Biochemist: Our target is endodeoxyribonuclease RusA from Sphingomonadaceae: MTPLSLPWPPKELNPNSTAPLRAKMSAKKSYRELCWGLSLSRKGSVPDGPLRLILTFCPPDRRARDDDNMLASFKHGRDGLALALGINDGRFRTSFTVGDVVPGGAVLVEVEPA

The starting binder is an antibody Fv: VH: EVKLHQSGAELVNPGASVKISCKAPGYTFTNFVIEWVKQRPGHGLEWIGEIFPGIGFTNYNEKFKDKATFTADTSSNTAYMQLSSLTSDDSAVYYCAKRNEGYWGQGTTVTVSS VL: DIELTQSPSSMYASLGERVTITCKASQDISNYLNWFQQKPGKSPKTLIYHADYLDDGVPSRFSGSGSGQDYSLIISSLEFEDMGIYYCLQDFFFTWTFGGGTKLELK

In silico complex, binder last:
Amino acid sequence: MTPLSLPWPPKELNPNSTAPLRAKMSAKKSYRELCWGLSLSRKGSVPDGPLRLILTFCPPDRRARDDDNMLASFKHGRDGLALALGINDGRFRTSFTVGDVVPGGAVLVEVEPA
Amino acid sequence: EVKLHQSGAELVNPGASVKISCKAPGYTFTNFVIEWVKQRPGHGLEWIGEIFPGIGFTNYNEKFKDKATFTADTSSNTAYMQLSSLTSDDSAVYYCAKRNEGYWGQGTTVTVSS
Amino acid sequence: DIELTQSPSSMYASLGERVTITCKASQDISNYLNWFQQKPGKSPKTLIYHADYLDDGVPSRFSGSGSGQDYSLIISSLEFEDMGIYYCLQDFFFTWTFGGGTKLELK
Repeated sequence: MTPLSLPWPPKELNPNSTAPLRAKMSAKKSYRELCWGLSLSRKGSVPDGPLRLILTFCPPDRRARDDDNMLASFKHGRDGLALALGINDGRFRTSFTVGDVVPGGAVLVEVEPA
Repeated sequence: EVKLHQSGAELVNPGASVKISCKAPGYTFTNFVIEWVKQRPGHGLEWIGEIFPGIGFTNYNEKFKDKATFTADTSSNTAYMQLSSLTSDDSAVYYCAKRNEGYWGQGTTVTVSS
Repeated sequence: DIELTQSPSSMYASLGERVTITCKASQDISNYLNWFQQKPGKSPKTLIYHADYLDDGVPSRFSGSGSGQDYSLIISSLEFEDMGIYYCLQDFFFTWTFGGGTKLELK
């Protein structure tokens, strides 16, 4: 499967975010929907059995970032991805790395047999 | 405070096209989704679809995908809906709204002359 | 497609009366249910978001409740300014669906 490029999670989704509740709820829904829509092109290309989800976080700038917060921020995008592929989120074993800075940021996603 | 400002009323001929604007000051690139809604007396409210203006991603109600086209200009914070091949069934009030329903435009009345 | 069944379609109520409007979804929508009011000739005004959160500037006599498929809007003590049409709206993934509306009229 060619790596899928998903948008960088909105700042409201960072666990440390102090954004108002409405803004956080809006961001969760919008990010999940966007990642769902962008992942539909890969529907039906998922291998049988246990899966490995490989994430490459390409941040939008050089600011220091907590890896756990990046994963948490991506959670709803991952939910959208799983929905588009028609798979239970529990089938993933996740690994991740931090890649190069990309303008606007991106999360590169690969799915392969575990 | 964020307000949505729509273009003025339109009186148009059957078979023509019309383009409705929705100005949304304070756009943020990743969290702002514009919804489009049709209202006719006796037909309730119908969701036409949505656009993520920063990325240009669109999602149409199947019923309207051959009728409506969404675009956006992020430099002017303006979303657009074009309605094509107009008939009397397209005479309605059209609203834009920000996702999470906190902000609705004032509405644009389209009247297709008979 | 998710369908919303809103009840009643119209009702009469007296000032000070408790009013309850219901909205049933065809599937679990996980509290992605909103309530808004529309007065004649006016744009819609959001009252409740995410089933039970009051929008800014909305009087505390309005409240929302419910979960899963079954949701309610409650006006604890009806005031004259509350006349209008009330709609439920689901925004659970991908699409918006509206209830049929409830016209609230003074008795």

Numbering is sequential along each chain. Antibody residues carry VH or VL, and the rest are the target's. What is the site?

Structural biologist: A mostly helical surface mixing charged R22, K29 and E33 with nonpolar L21, M25 and L34. All structures and binding changes here are computed predictions, not laboratory measurements.

Biochemist: VH N31 rests against P10 and hydrogen-bonds to E12. With VH N31R, is binding up, down or flat?

Structural biologist: Predicted binding is sharply down, so the starting design remains the baseline. No reliable pose emerges; arginine may be too long for this spot.

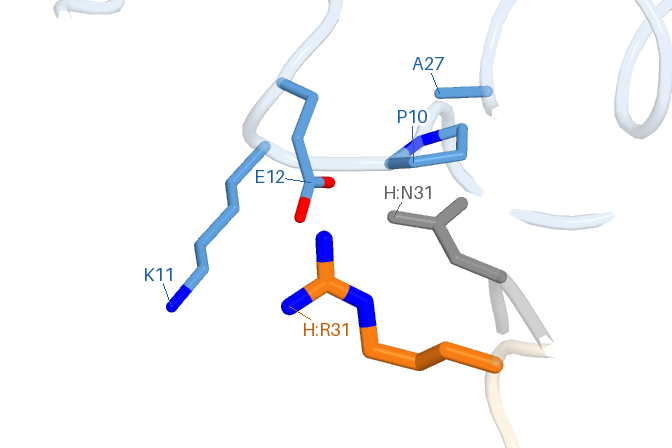
VH N31R laid onto the earlier pose near P10, K11 and E12, with the old side chain gray, the new orange and target residues blue. Here and below, any dashes link polar atoms that lie close in one sampled model; the discussion ignores those that don't recur across predictions.

Biochemist: VH I55 touches L34. Does VH I55V make a better or worse binder?

Structural biologist: A better one, as modelled, and it becomes the baseline. Valine still touches L34 with one carbon fewer, so the contacts don't explain the gain.

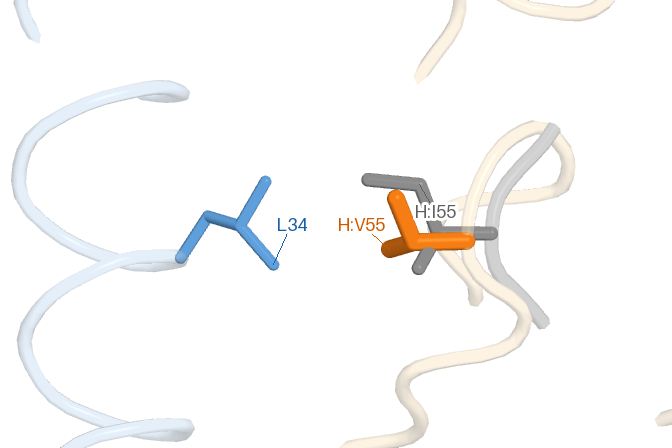
VH I55V beside L34.

Biochemist: VH F57 lies against L34 and G37. Which way does VH F57V move binding?

Structural biologist: Steeply downward in the prediction, so phenylalanine stays. The mutant cannot be placed with confidence. Short, branched valine probably cannot cover the surface that G37, lacking a side chain, leaves open.

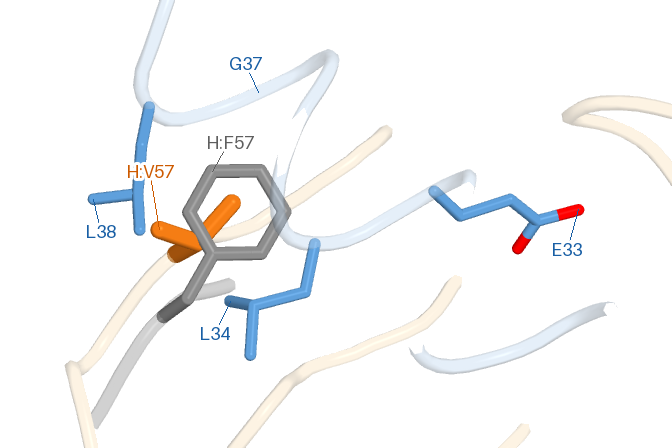
VH F57V with E33, L34, G37 and L38.

Biochemist: In this baseline, VH N31 has no stable contact, while VH N100 touches S26 and makes a backbone hydrogen bond with R22. Does VH N31T/N100D weaken or strengthen the grip?

Structural biologist: It strengthens the predicted grip, and both substitutions carry forward. VH T31 nestles against P10, S30 and Y31. VH D100 hydrogen-bonds to S26 instead of R22, and VH R99 gains a hydrogen bond to S30. Better packing or an acid near K29 could be responsible, but neither substitution is isolated.

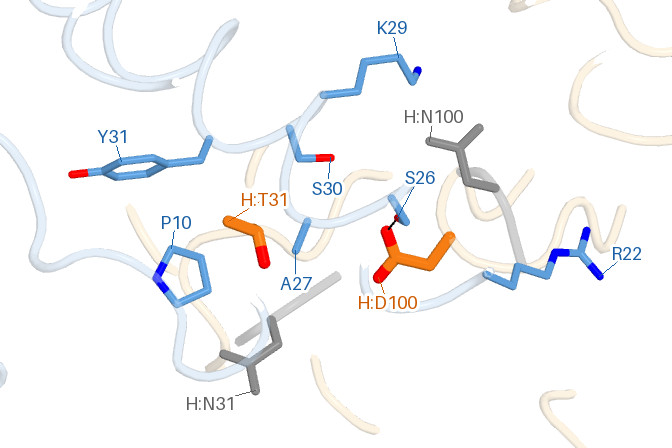
VH N31T/N100D with P10, R22, S26, K29, S30 and Y31.

Biochemist: Neither VH F32 nor VL W96 touches the target consistently. Up, down or flat for VH F32D/VL W96H?

Structural biologist: Up, by prediction, giving a new baseline. VL H96 hydrogen-bonds to E33, while VH D32 has no lasting contact. VL F92 now leans on R32, and VL F94 trades R32 and L83 for G37 and L40. Histidine plausibly suits the carboxylate of E33, though the gain belongs to the pair.

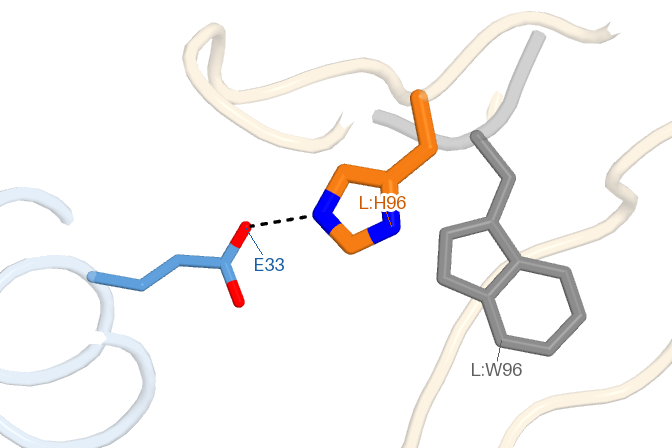
VL W96H beside E33.

Biochemist: VH E50 sits near E33, acid against acid. Is VH E50S better or worse?

Structural biologist: Neither; modelled binding stays comparable, and the baseline stands. Serine and VH N59 both hydrogen-bond to E33, but VL H96 loses that bond, and VL F94 leaves G37 and L40 for R32. Those losses may offset any relief from repulsion.

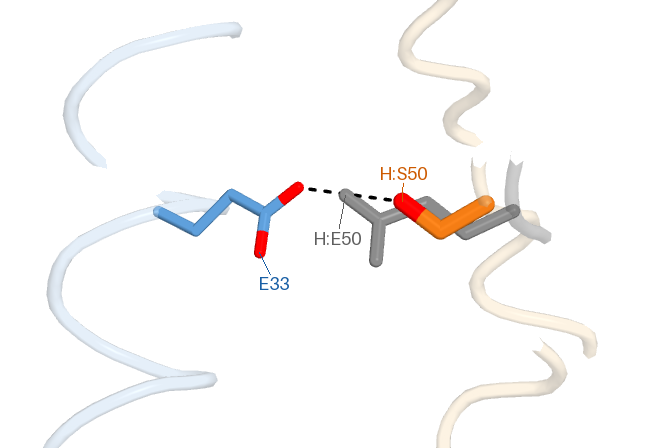
VH E50S beside E33.

Biochemist: VL Y53 touches L21, and VL F92 meets R32 through packing and a backbone hydrogen bond. Which direction for VL Y53F/F92Y?

Structural biologist: No clear change is predicted, so neither is kept. Both rings retain their contacts, suggesting that the hydroxyls matter little.

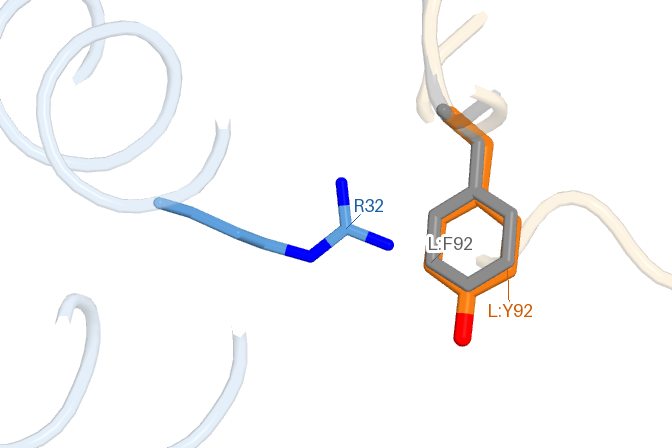
VL F92Y beside R32.

Biochemist: VH F57 covers L34 and G37. VH R99 forms a salt bridge with E33 and a hydrogen bond with S30, but presses against the similarly charged K29. Does VH F57L/R99S loosen or tighten the grip?

Structural biologist: The computed grip is essentially unchanged, and the baseline stays. Leucine still covers L34 and G37, apparently reaching where valine could not. VH S99 has no stable contact, while VH D100 touches K29, and VH D100 and VH E101 gain backbone hydrogen bonds with R22. The substitutions could be masking each other.

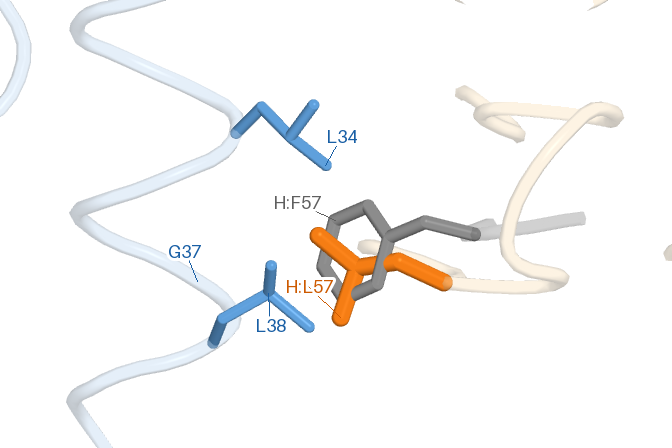
VH F57L with L34, G37 and L38.

Biochemist: VL D91 lies against K29 and forms a salt bridge with it. Up, down or flat for VL D91L?

Structural biologist: Down, the prediction says, so aspartate stays. Leucine touches K29 and makes a backbone hydrogen bond with it, but cannot pair with its charge. The lost salt bridge is the likely cost.

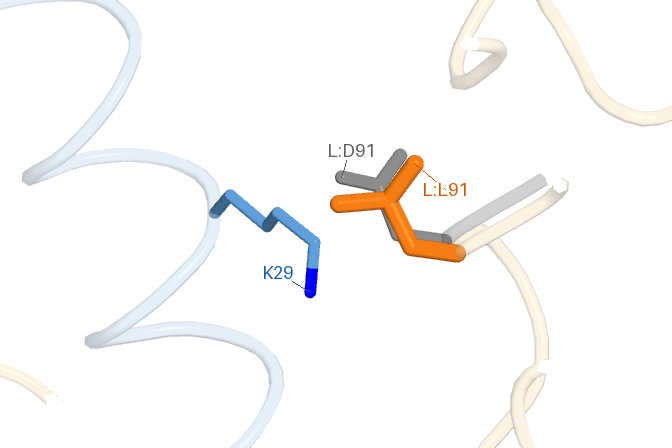
VL D91L beside K29.

Biochemist: VH E101 grazes R22, and VL F92 contacts R32. Better or worse with VH E101D/VL F92Y?

Structural biologist: Comparable in predicted binding, and not adopted. The shorter acid still only grazes R22, and tyrosine preserves the R32 contacts.

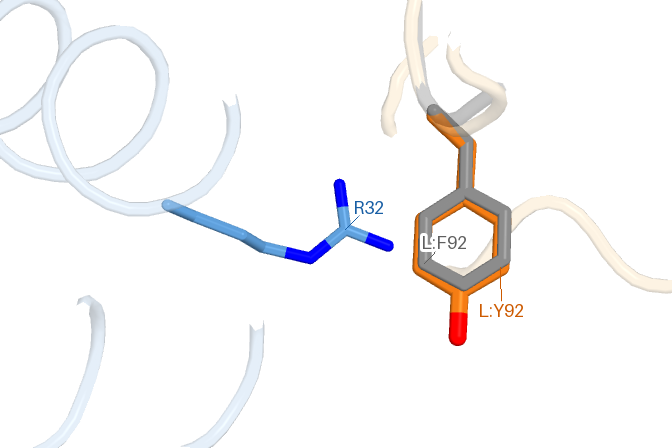
VL F92Y with R32.

Biochemist: VH R99 still bonds to E33 and S30 while lying against K29. Which way does VH R99I take binding?

Structural biologist: Upward: predicted binding improves, and this becomes the baseline. Isoleucine merely brushes R22, while VH D100 gains a backbone hydrogen bond with R22. Removing a positive charge beside K29 may outweigh losing the salt bridge. Serine removed that charge too, but its accompanying VH F57L may have hidden a benefit, or isoleucine may support the loop better.

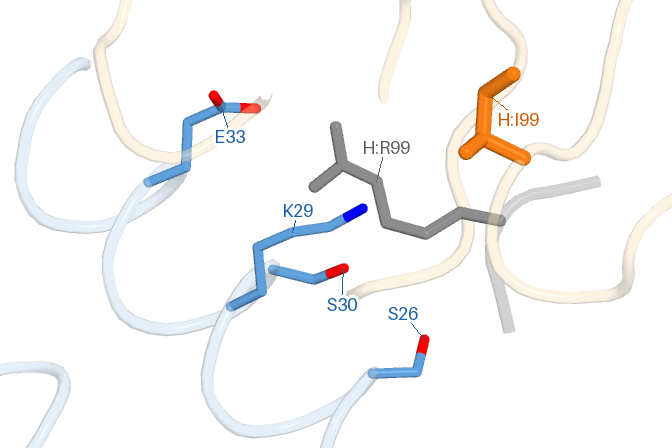
VH R99I with S26, K29, S30 and E33.

Biochemist: On this baseline, VH E101 still skims R22 and VL F92 holds R32. Does VH E101D/VL F92Y now weaken or strengthen the grip?

Structural biologist: Neither, as modelled, so the pair is left out. Both positions again keep the same contacts.

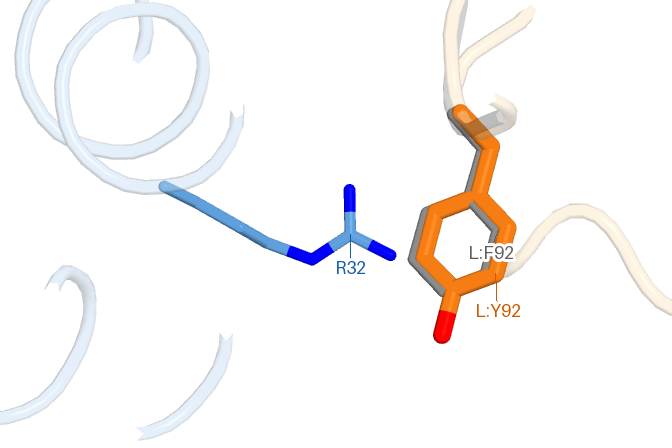
VL F92Y next to R32.

Biochemist: VH F29 lightly brushes K11 and E12. Up, down or flat for VH F29T?

Structural biologist: Flat in the prediction, and not kept. Those glancing contacts disappear, as does a backbone hydrogen bond between VH T31 and S30, so they seem dispensable.

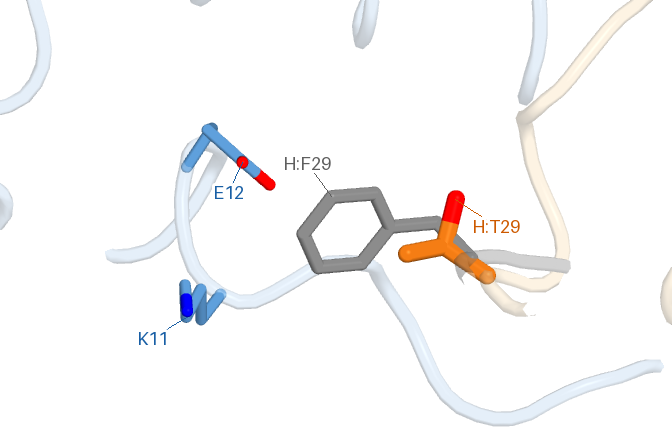
VH F29T with K11 and E12.

Biochemist: With VH F29 near K11 and E12, and VL F92 against R32, is VH F29S/VL F92Y better or worse?

Structural biologist: Expected binding stays comparable, and the baseline holds. Serine brings the same losses as threonine, while tyrosine maintains the R32 contacts.

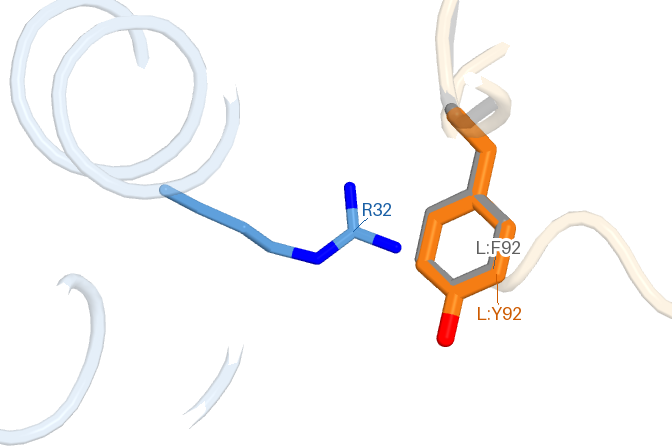
VL F92Y alongside R32.

Biochemist: VL F92 has its packing and backbone bond with R32. Which direction for VL F92Y alone?

Structural biologist: No shift in computed binding, so phenylalanine stays. Both contacts persist, and the added hydroxyl apparently finds no useful partner.

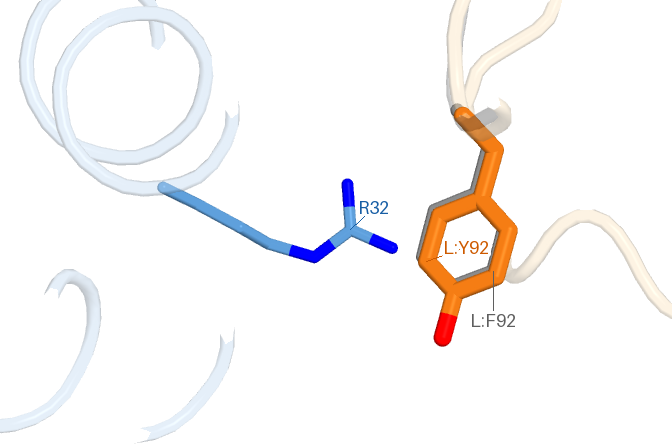
VL F92Y and R32.

Biochemist: VH T31 touches P10, S30 and Y31, with a backbone hydrogen bond to S30. VH F52 lies across S30, E33 and L34. Does VH T31N/F52Y weaken or strengthen the grip?

Structural biologist: The predicted grip is about the same, and neither is adopted. Asparagine keeps only P10. Tyrosine rests on S30 and L34 and hydrogen-bonds to E33 and the S30 backbone, possibly compensating.

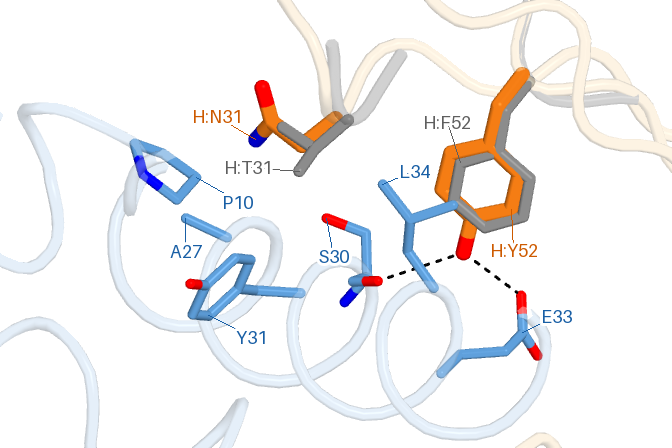
VH T31N/F52Y with P10, S30, Y31, E33 and L34.

Biochemist: Which design is best overall?

Structural biologist: The one carrying VH N31T/F32D/I55V/R99I/N100D and VL W96H. It is predicted to bind far better than the start, with a confidently modelled interface: VH: EVKLHQSGAELVNPGASVKISCKAPGYTFTTDVIEWVKQRPGHGLEWIGEIFPGVGFTNYNEKFKDKATFTADTSSNTAYMQLSSLTSDDSAVYYCAKIDEGYWGQGTTVTVSS VL: DIELTQSPSSMYASLGERVTITCKASQDISNYLNWFQQKPGKSPKTLIYHADYLDDGVPSRFSGSGSGQDYSLIISSLEFEDMGIYYCLQDFFFTHTFGGGTKLELK

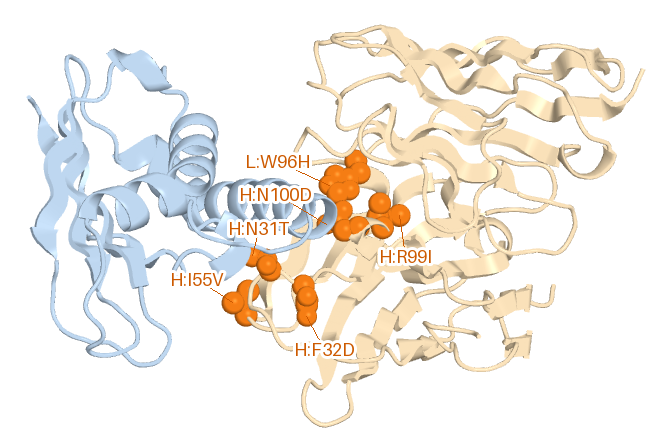
The final complex, with the target pale blue, the binder pale orange and side chains that differ from the start as orange spheres.

Biochemist: What does this target want from a binder?

Structural biologist: The predictions favor acids facing its basic residues: VL D91 and VH D100 at K29, and VL D55, which is never varied, at R22. VH D100 also hydrogen-bonds to S26 and S30, while E33 takes a hydrogen-bonding partner such as VL H96.

Around those, they favor nonpolar packing. VH F52, VH V55 and VH F57 surround L34; VL F94 spans E33, W36, G37 and L40; and VL Y49, VL H50 and VL Y53 cover the L21 and M25 patch. Compact VH T31 fits beside P10, and either phenylalanine or tyrosine serves at VL 92 against R32.

They argue against arginine at VH 31, valine at VH 57 and trading the VL 91 acid for leucine. At VH 99 they prefer uncharged isoleucine to an arginine crowding K29, even at the price of a salt bridge.